The target is a polyketide cyclase: MESMQKEIAKAFLQGVVTDKVREVYDLYTLPDFKHHNGFFSGDRESLLQGMIQSNEMFPNKKLTIKLAVAESPYVTVFSHVQITEGKEAAVVHIYRFKGEKIAEMWDISQEVSKDSPNKNGVF

The starting binder is a nanobody, numbered sequentially along its chain: DVQLVESGGGLVQPGGSLRLSCAASGRISRVSAMGWFRQAPGKEREFIGAIGLSSGSTYYALSEYGRFTISRDNSKNTLYLQMNSLRPEDTAVYYCAAFLLDVASPAVKKVYWGQGTLVTVSS

This is the structural model for those sequences.
């Protein structure tokens, strides 16, 4: 269960930065999927449309998973997201599953800054 | 709170050239990318291409490949669209756009639009 949920979360997250975003939404999320990103209305469709627009305009985004941990029904994924040079962040996504489908998502991020005093960076 | 003002539109003969400008002001430091769209009479708004503000990398929609060049003058916060070998079907209102990205989702969270500048290609 936890191993499968972890693989689904990783596949979903890597898929949403590509032209496959609608496919991974359809495959891996419940119809009533909700999220807690404060820039969108929290429903499935508004976030999906924002992602589609991003993928159209920035087709070369990179998402690199740094770690994933699971304690069912939750999966936490720590990743490096790069939309363009200079627009990148360390991101934590938390997914709540019902079986093999994503029901709910939280995201928390810290943008990468070249002026940071932290010698270890954000990774 | 980003303002965009397009200029440089007008009447041009087929085969001619035109350079559009987009002056950006306001909170430009938050803008991740800028781009050009157009809307021909009776048609949907169509993406032309975009440039990342940190990287300077450009991406073009396939339909406009080779005839249009996007560039930017960082010192003036000005985006350009150089259009060559113009055709009657290029007749449209041309819009500048600025994109704020949420790197966590990742998605476009906000698009700022200019008012547009009309390009008429007529023989």
């Amino acid at each position: 269960m936890e191993s499968m949920q972890k693989e689904i979360a990783k596949a979903f997250l890597q898929g949403v930065v590509t032209d496959k975003v609608r496919e991974v939404y359809d495959l891996y999320t419940l119809p009533d999927f909700k999220h807690h990103n404060g820039f969108f209305s929290g429903d499935r469709e508004s976030l999906l449309q924002g992602m589609i627009q991003s993928n159209e305009m920035f087709p070369n985004k990179k998402l690199t998973i740094k770690l994933a941990v699971a304690e069912s029904p939750y999966v936490t994924v720590f990743s490096h997201v790069q939309i363009t040079e200079g627009k990148e962040a360390a991101v934590v996504h938390i997914y709540r599953f019902k079986g093999e489908k994503i029901a709910e998502m939280w995201d928390i991020s810290q943008e990468v800054s070249k002026d940071s005093p932290n010698k270890n960076g954000v990774f | 709170d980003v303002q965009l003002v397009e200029s440089g539109g007008g009447l041009v003969q087929p085969g001619g050239s035109l350079r559009l400008s987009c002056a950006a002001s306001g909170r430009i430091s938050r803008v991740s990318a800028m781009g050009w769209f157009r809307q021909a009479p009776g048609k949907e708004r169509e993406f032309i291409g975009a440039i990342g503000l940190s990287s300077g990398s450009t991406y073009y929609a396939l339909s406009e490949y080779g005839r249009f060049t996007i560039s930017r003058d960082n010192s003036k916060n000005t985006l350009y669209l150089q259009m060559n070998s113009l055709r009657p079907e290029d007749t449209a209102v041309y819009y500048c756009a600025a994109f704020l990205l949420d790197v966590a989702s990742p998605a476009v969270k906000k698009v700022y639009w200019g008012q547009g500048t009309l390009v008429t290609v007529s023989s």

All structures and binding effects described here are computed predictions rather than measurements.

The first mutant carries P106M in CDR3, where the proline rests against target V17, K61, V81 and I83. Judged against the starting parent, P106M confers improved predicted binding. The methionine keeps target V17 and V81, reaches V16 and L63, and forms a backbone hydrogen bond to S54. It probably fills this hydrophobic pocket better, and it also has the backbone NH that proline lacks. This mutant becomes the parent.

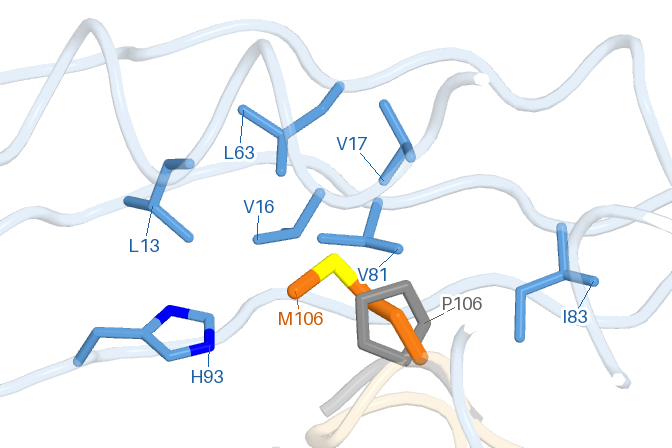
P106M, with the old side chain gray, the new one orange, and target residues including V16, V17, L63 and V81 blue. In every panel, a dashed line is a polar contact in that particular model; only those that persist from model to model count as bonds in the text.

V108A shortens a CDR3 valine that touches target Q53 and S54 and shares a backbone hydrogen bond with G50. Modelled binding after V108A is worse than the parent's. Alanine retains only the backbone bond, and binder M106 loses its bond to target S54. In this parent, the valine may help seat the loop against the target helix.

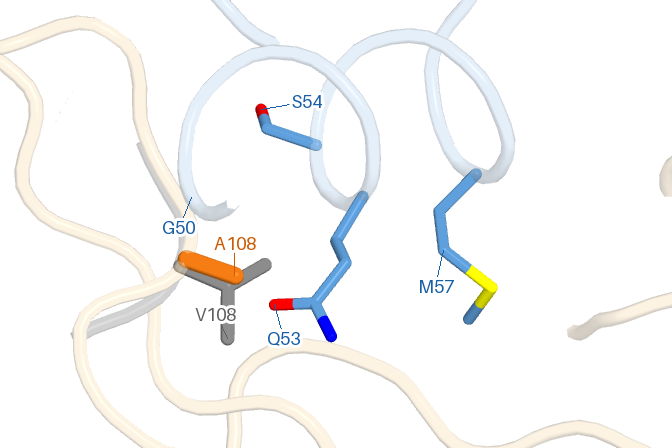
V108A beside target G50, Q53, S54 and M57.

F99L replaces a CDR3 ring lying against target M57. Mutant and parent are predicted to bind about the same. Leucine still touches M57, so this contact does not appear to need an aromatic ring. The parent keeps F99.

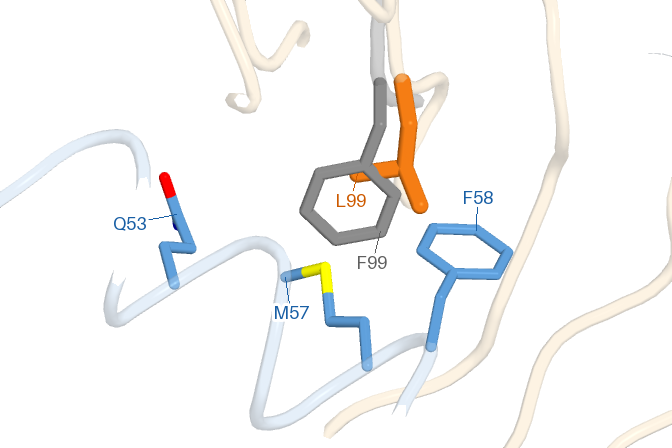
F99L with target Q53, M57 and F58.

A33D puts an acid in CDR1, where alanine contacts target F58. With A33D, the binder is expected to hold the target far more firmly. Aspartate forms a salt bridge with target K87, and the pose shifts: binder F47 moves onto target F58, and binder Y59 onto target T84 and K87. The charge pair probably anchors this arrangement. A33D is carried forward.

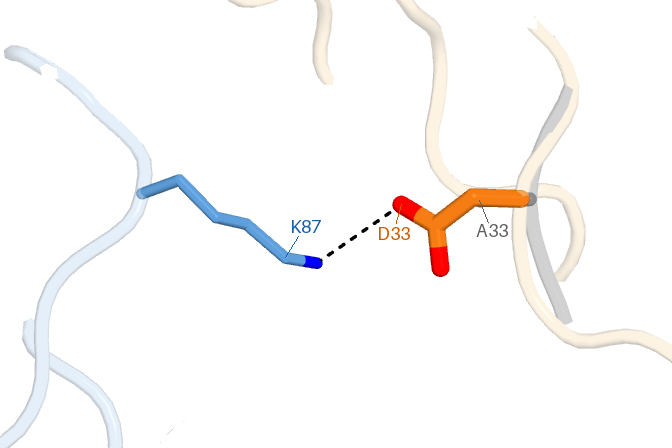
A33D and target K87, with the old binder laid onto the new pose.

The next mutant combines D102S and K109T in CDR3. D102 hydrogen-bonds to target N37 and touches F39, close to the target's acidic D107. K109 bonds to the backbone of target F39 and leans on F40. Against the parent, the pair improves computed binding. Serine keeps the N37 and F39 contacts, while threonine keeps only F40. Relief of repulsion from target D107 is a plausible cause, though neither mutation is tested alone. Both join the parent.

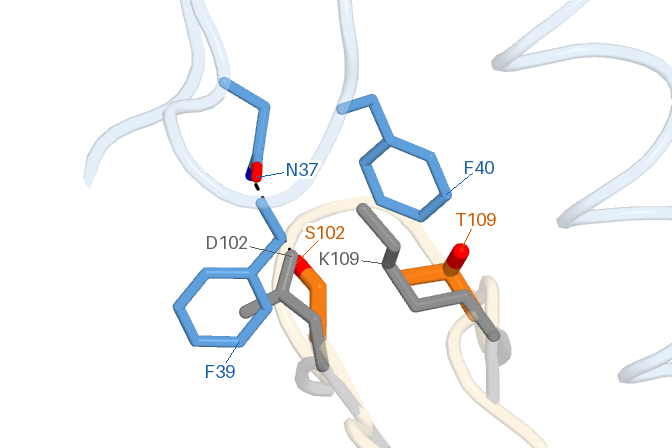
D102S and K109T near target N37, F39 and F40.

D33E lengthens the CDR1 acid paired with target K87. Predicted binding after D33E is on par with the parent's. Glutamate makes the same salt bridge, suggesting that charge matters more here than length. D33 stays.

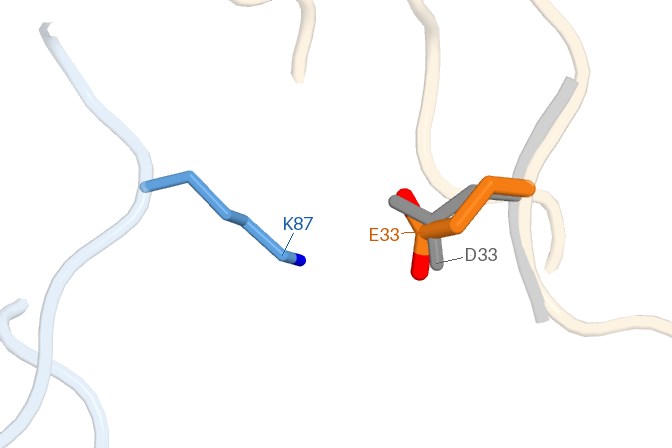
D33E beside target K87.

V108D and V111Q make two CDR3 valines polar. Both lie against target Q53 and M57, and V108 also meets S54 and G50. This mutant is predicted to bind more weakly than the parent. D108 gains a hydrogen bond to target S54 but leaves Q53 and M57, and Q111 keeps only M57. The new bond probably cannot repay the lost packing and the cost of stripping water from polar groups, but each mutation's share is unknown.

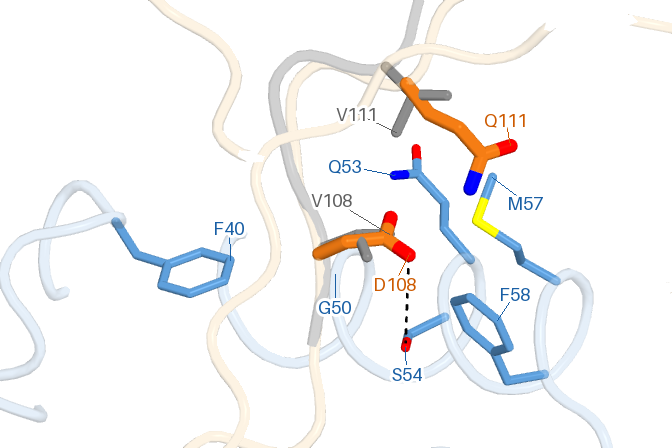
V108D and V111Q with target G50, Q53, S54 and M57.

A107G removes a CDR3 methyl group nestled among target F40, G50 and M51. With A107G, the modelled binder holds the target about as firmly. Glycine only grazes those residues, while binder S105 picks up target F40, which may compensate. The parent is unchanged.

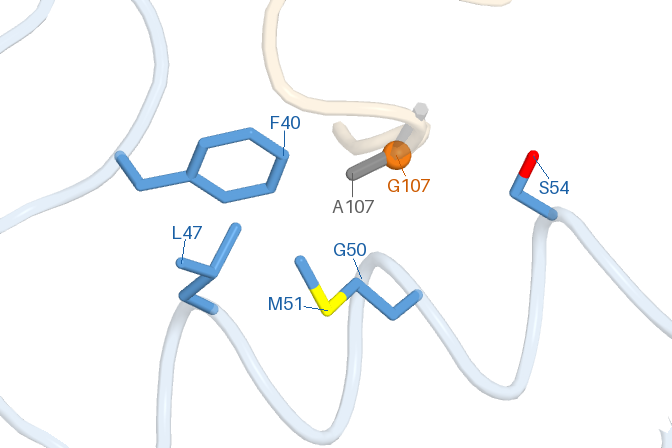
A107G among target F40, L47, G50, M51 and S54.

V103W and S105D come together in CDR3. The valine contacts target V81, I83, K87, E88 and A89, and the serine hydrogen-bonds to target N37 and D107. Judged against the parent, the pair confers diminished predicted binding. Tryptophan keeps the valine's partners and adds a hydrogen bond to target E111. Aspartate still bonds to target N37 but sets its negative charge beside D107. That repulsion is a likely cost, although the bulk of tryptophan could also contribute.

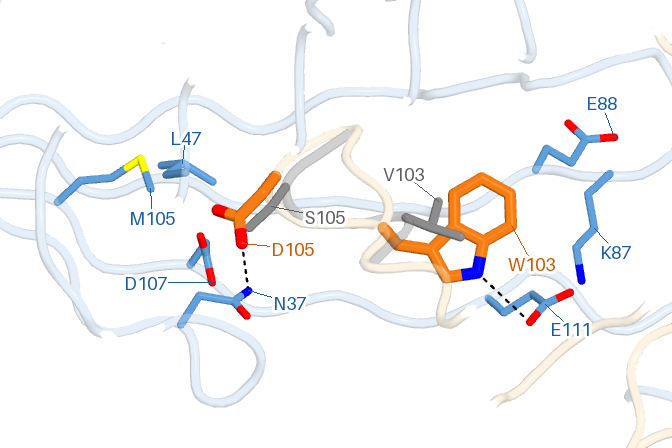
V103W and S105D with target N37, K87, E88, D107 and E111.

S105R gives a positive charge to the same serine site, next to target N37 and D107. Computed binding after S105R roughly matches the parent's. Arginine forms a salt bridge with target D107 and a hydrogen bond with H35, but binder S102 loses target N37 and F39. The gains and losses may cancel, and S105 is retained.

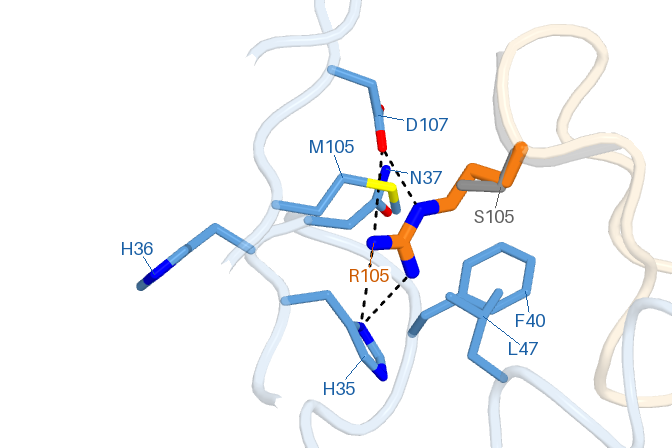
S105R near target H35, N37, F40, L47 and D107.

L101I and T109M alter a CDR3 leucine touching target I83 and K87 and a threonine touching target F40. Mutant and parent are expected to bind about equally. Isoleucine trades target K87 for F58, and methionine extends to target S46 and G50. These positions seem to tolerate such uncharged replacements, but neither is adopted.

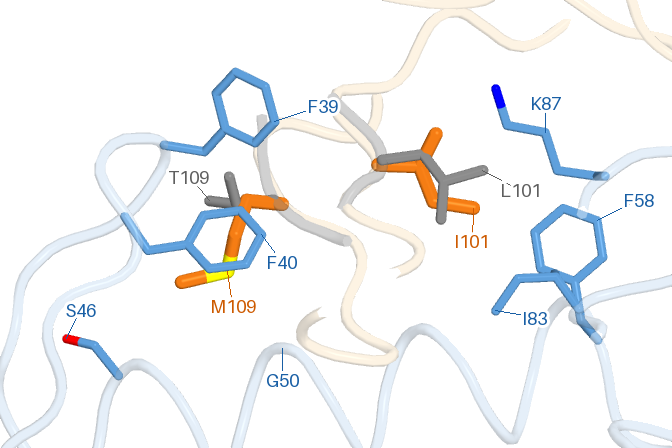
L101I and T109M with target F40, S46, G50, F58, I83 and K87.

G52S, at a CDR2 glycine with no lasting target contact, is paired with V108A, at the valine lying on target Q53, S54 and M57. With both, the binder is predicted to hold the target about as firmly as the parent. Serine just brushes target K87, and alanine keeps target G50 and S54. The contacts do not settle why this differs from V108A alone, since both the added serine and the parent differ. Neither mutation is kept.

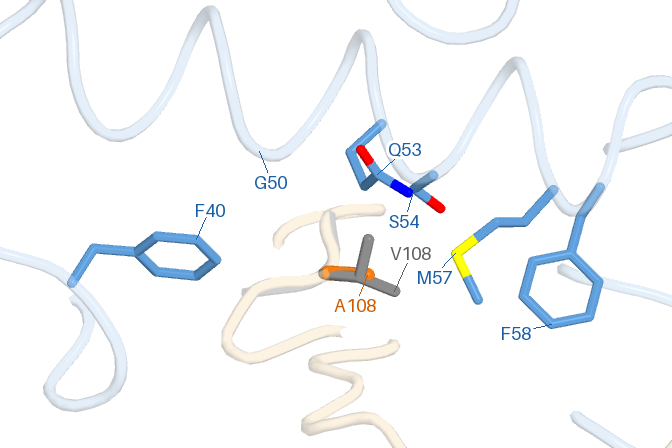
V108A with target F40, G50, Q53, S54 and M57.

L101D swaps the CDR3 leucine on target I83 and K87 for an acid. Against the parent, it greatly diminishes modelled binding. Aspartate leaves both partners for target F39, while binder L100 and S102 lose their hold on that ring. No salt bridge to target K87 forms, so the site probably calls for nonpolar packing despite the nearby charge.

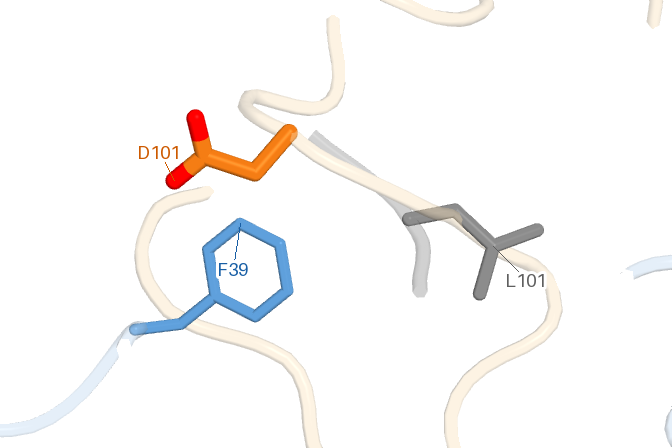
L101D and target F39, with the old binder laid onto the new pose.

L100N and L101P replace adjacent CDR3 leucines, the first on target F39 and the second on target I83 and K87. Predicted binding after these mutations is worse than the parent's. Asparagine finds no stable partner, and proline retains only K87. Lost hydrophobic contact and a constrained backbone are both plausible causes, which this mutant cannot separate.

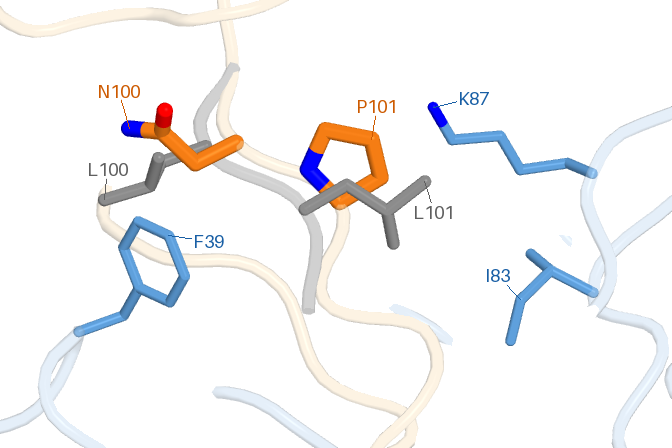
L100N and L101P with target F39, I83 and K87.

V108K puts lysine at the CDR3 valine facing target Q53, S54 and M57. The mutant is predicted to bind far more weakly than the parent. Lysine keeps all the valine's partners, so its own contacts do not explain the drop. Partial burial of a charge may be responsible, along with disturbed neighbours: binder F99 loses target F58, and binder V111 loses target Q53.

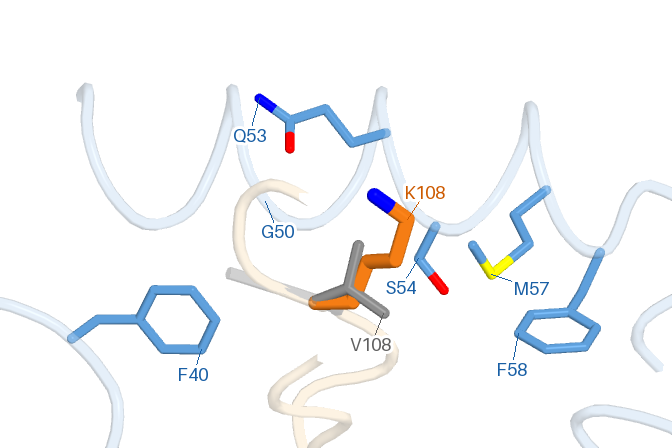
V108K beside target G50, Q53, S54, M57 and F58.

L100P changes the CDR3 leucine resting on target F39. With L100P, the binder is expected to hold the target less firmly. Proline still touches F39, but binder M106 loses a backbone bond to target K61. Neutral mutants lose that bond too, so a smaller side chain or a strained loop seems the likelier reason. The parent keeps L100.

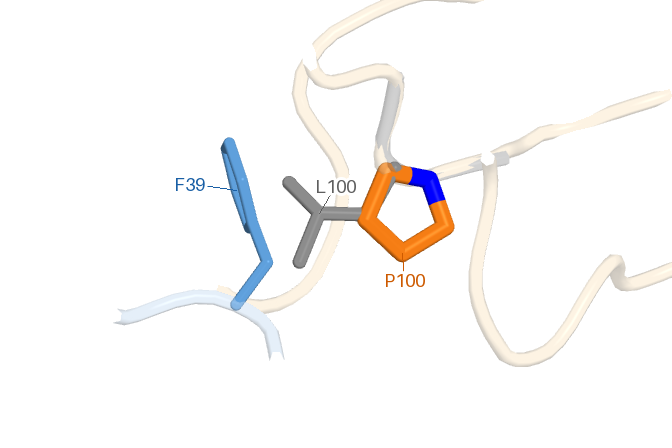
L100P beside target F39.

The best design overall carries A33D, D102S, P106M and K109T. Its interface is modelled with confidence, and its predicted binding is far better than that of the start.

Its sequence is: DVQLVESGGGLVQPGGSLRLSCAASGRISRVSDMGWFRQAPGKEREFIGAIGLSSGSTYYALSEYGRFTISRDNSKNTLYLQMNSLRPEDTAVYYCAAFLLSVASMAVTKVYWGQGTLVTVSS

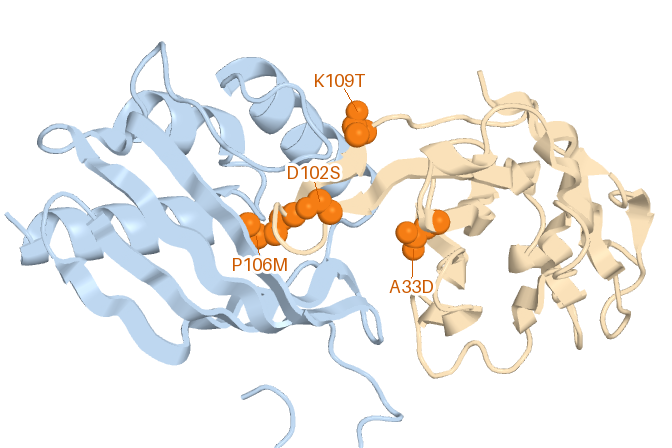
The final complex, with the target pale blue, the binder pale orange, and the side chains that differ from the start as orange spheres.

Against this target, the predictions favor a largely hydrophobic CDR3 supported by an acid in CDR1. Binder position 33 takes either aspartate or glutamate to pair with target K87, and methionine suits position 106, in the pocket lined by target V16, V17, L63 and V81. Small, neutral hydrogen-bonding residues suit binder positions 102 and 105, near target N37 and D107. The favored packing comes from leucine at 100, leucine or possibly isoleucine at 101, and valines at 103, 108 and 111, while 99, 107 and 109 allow some latitude.

The predictions argue most strongly against aspartate at 101 and lysine at 108, and also against proline at 100. Acids at 102, 105 and 108 look unfavorable too, though that evidence comes from paired mutations. Extra contacts alone, as with arginine at 105, need not improve predicted binding.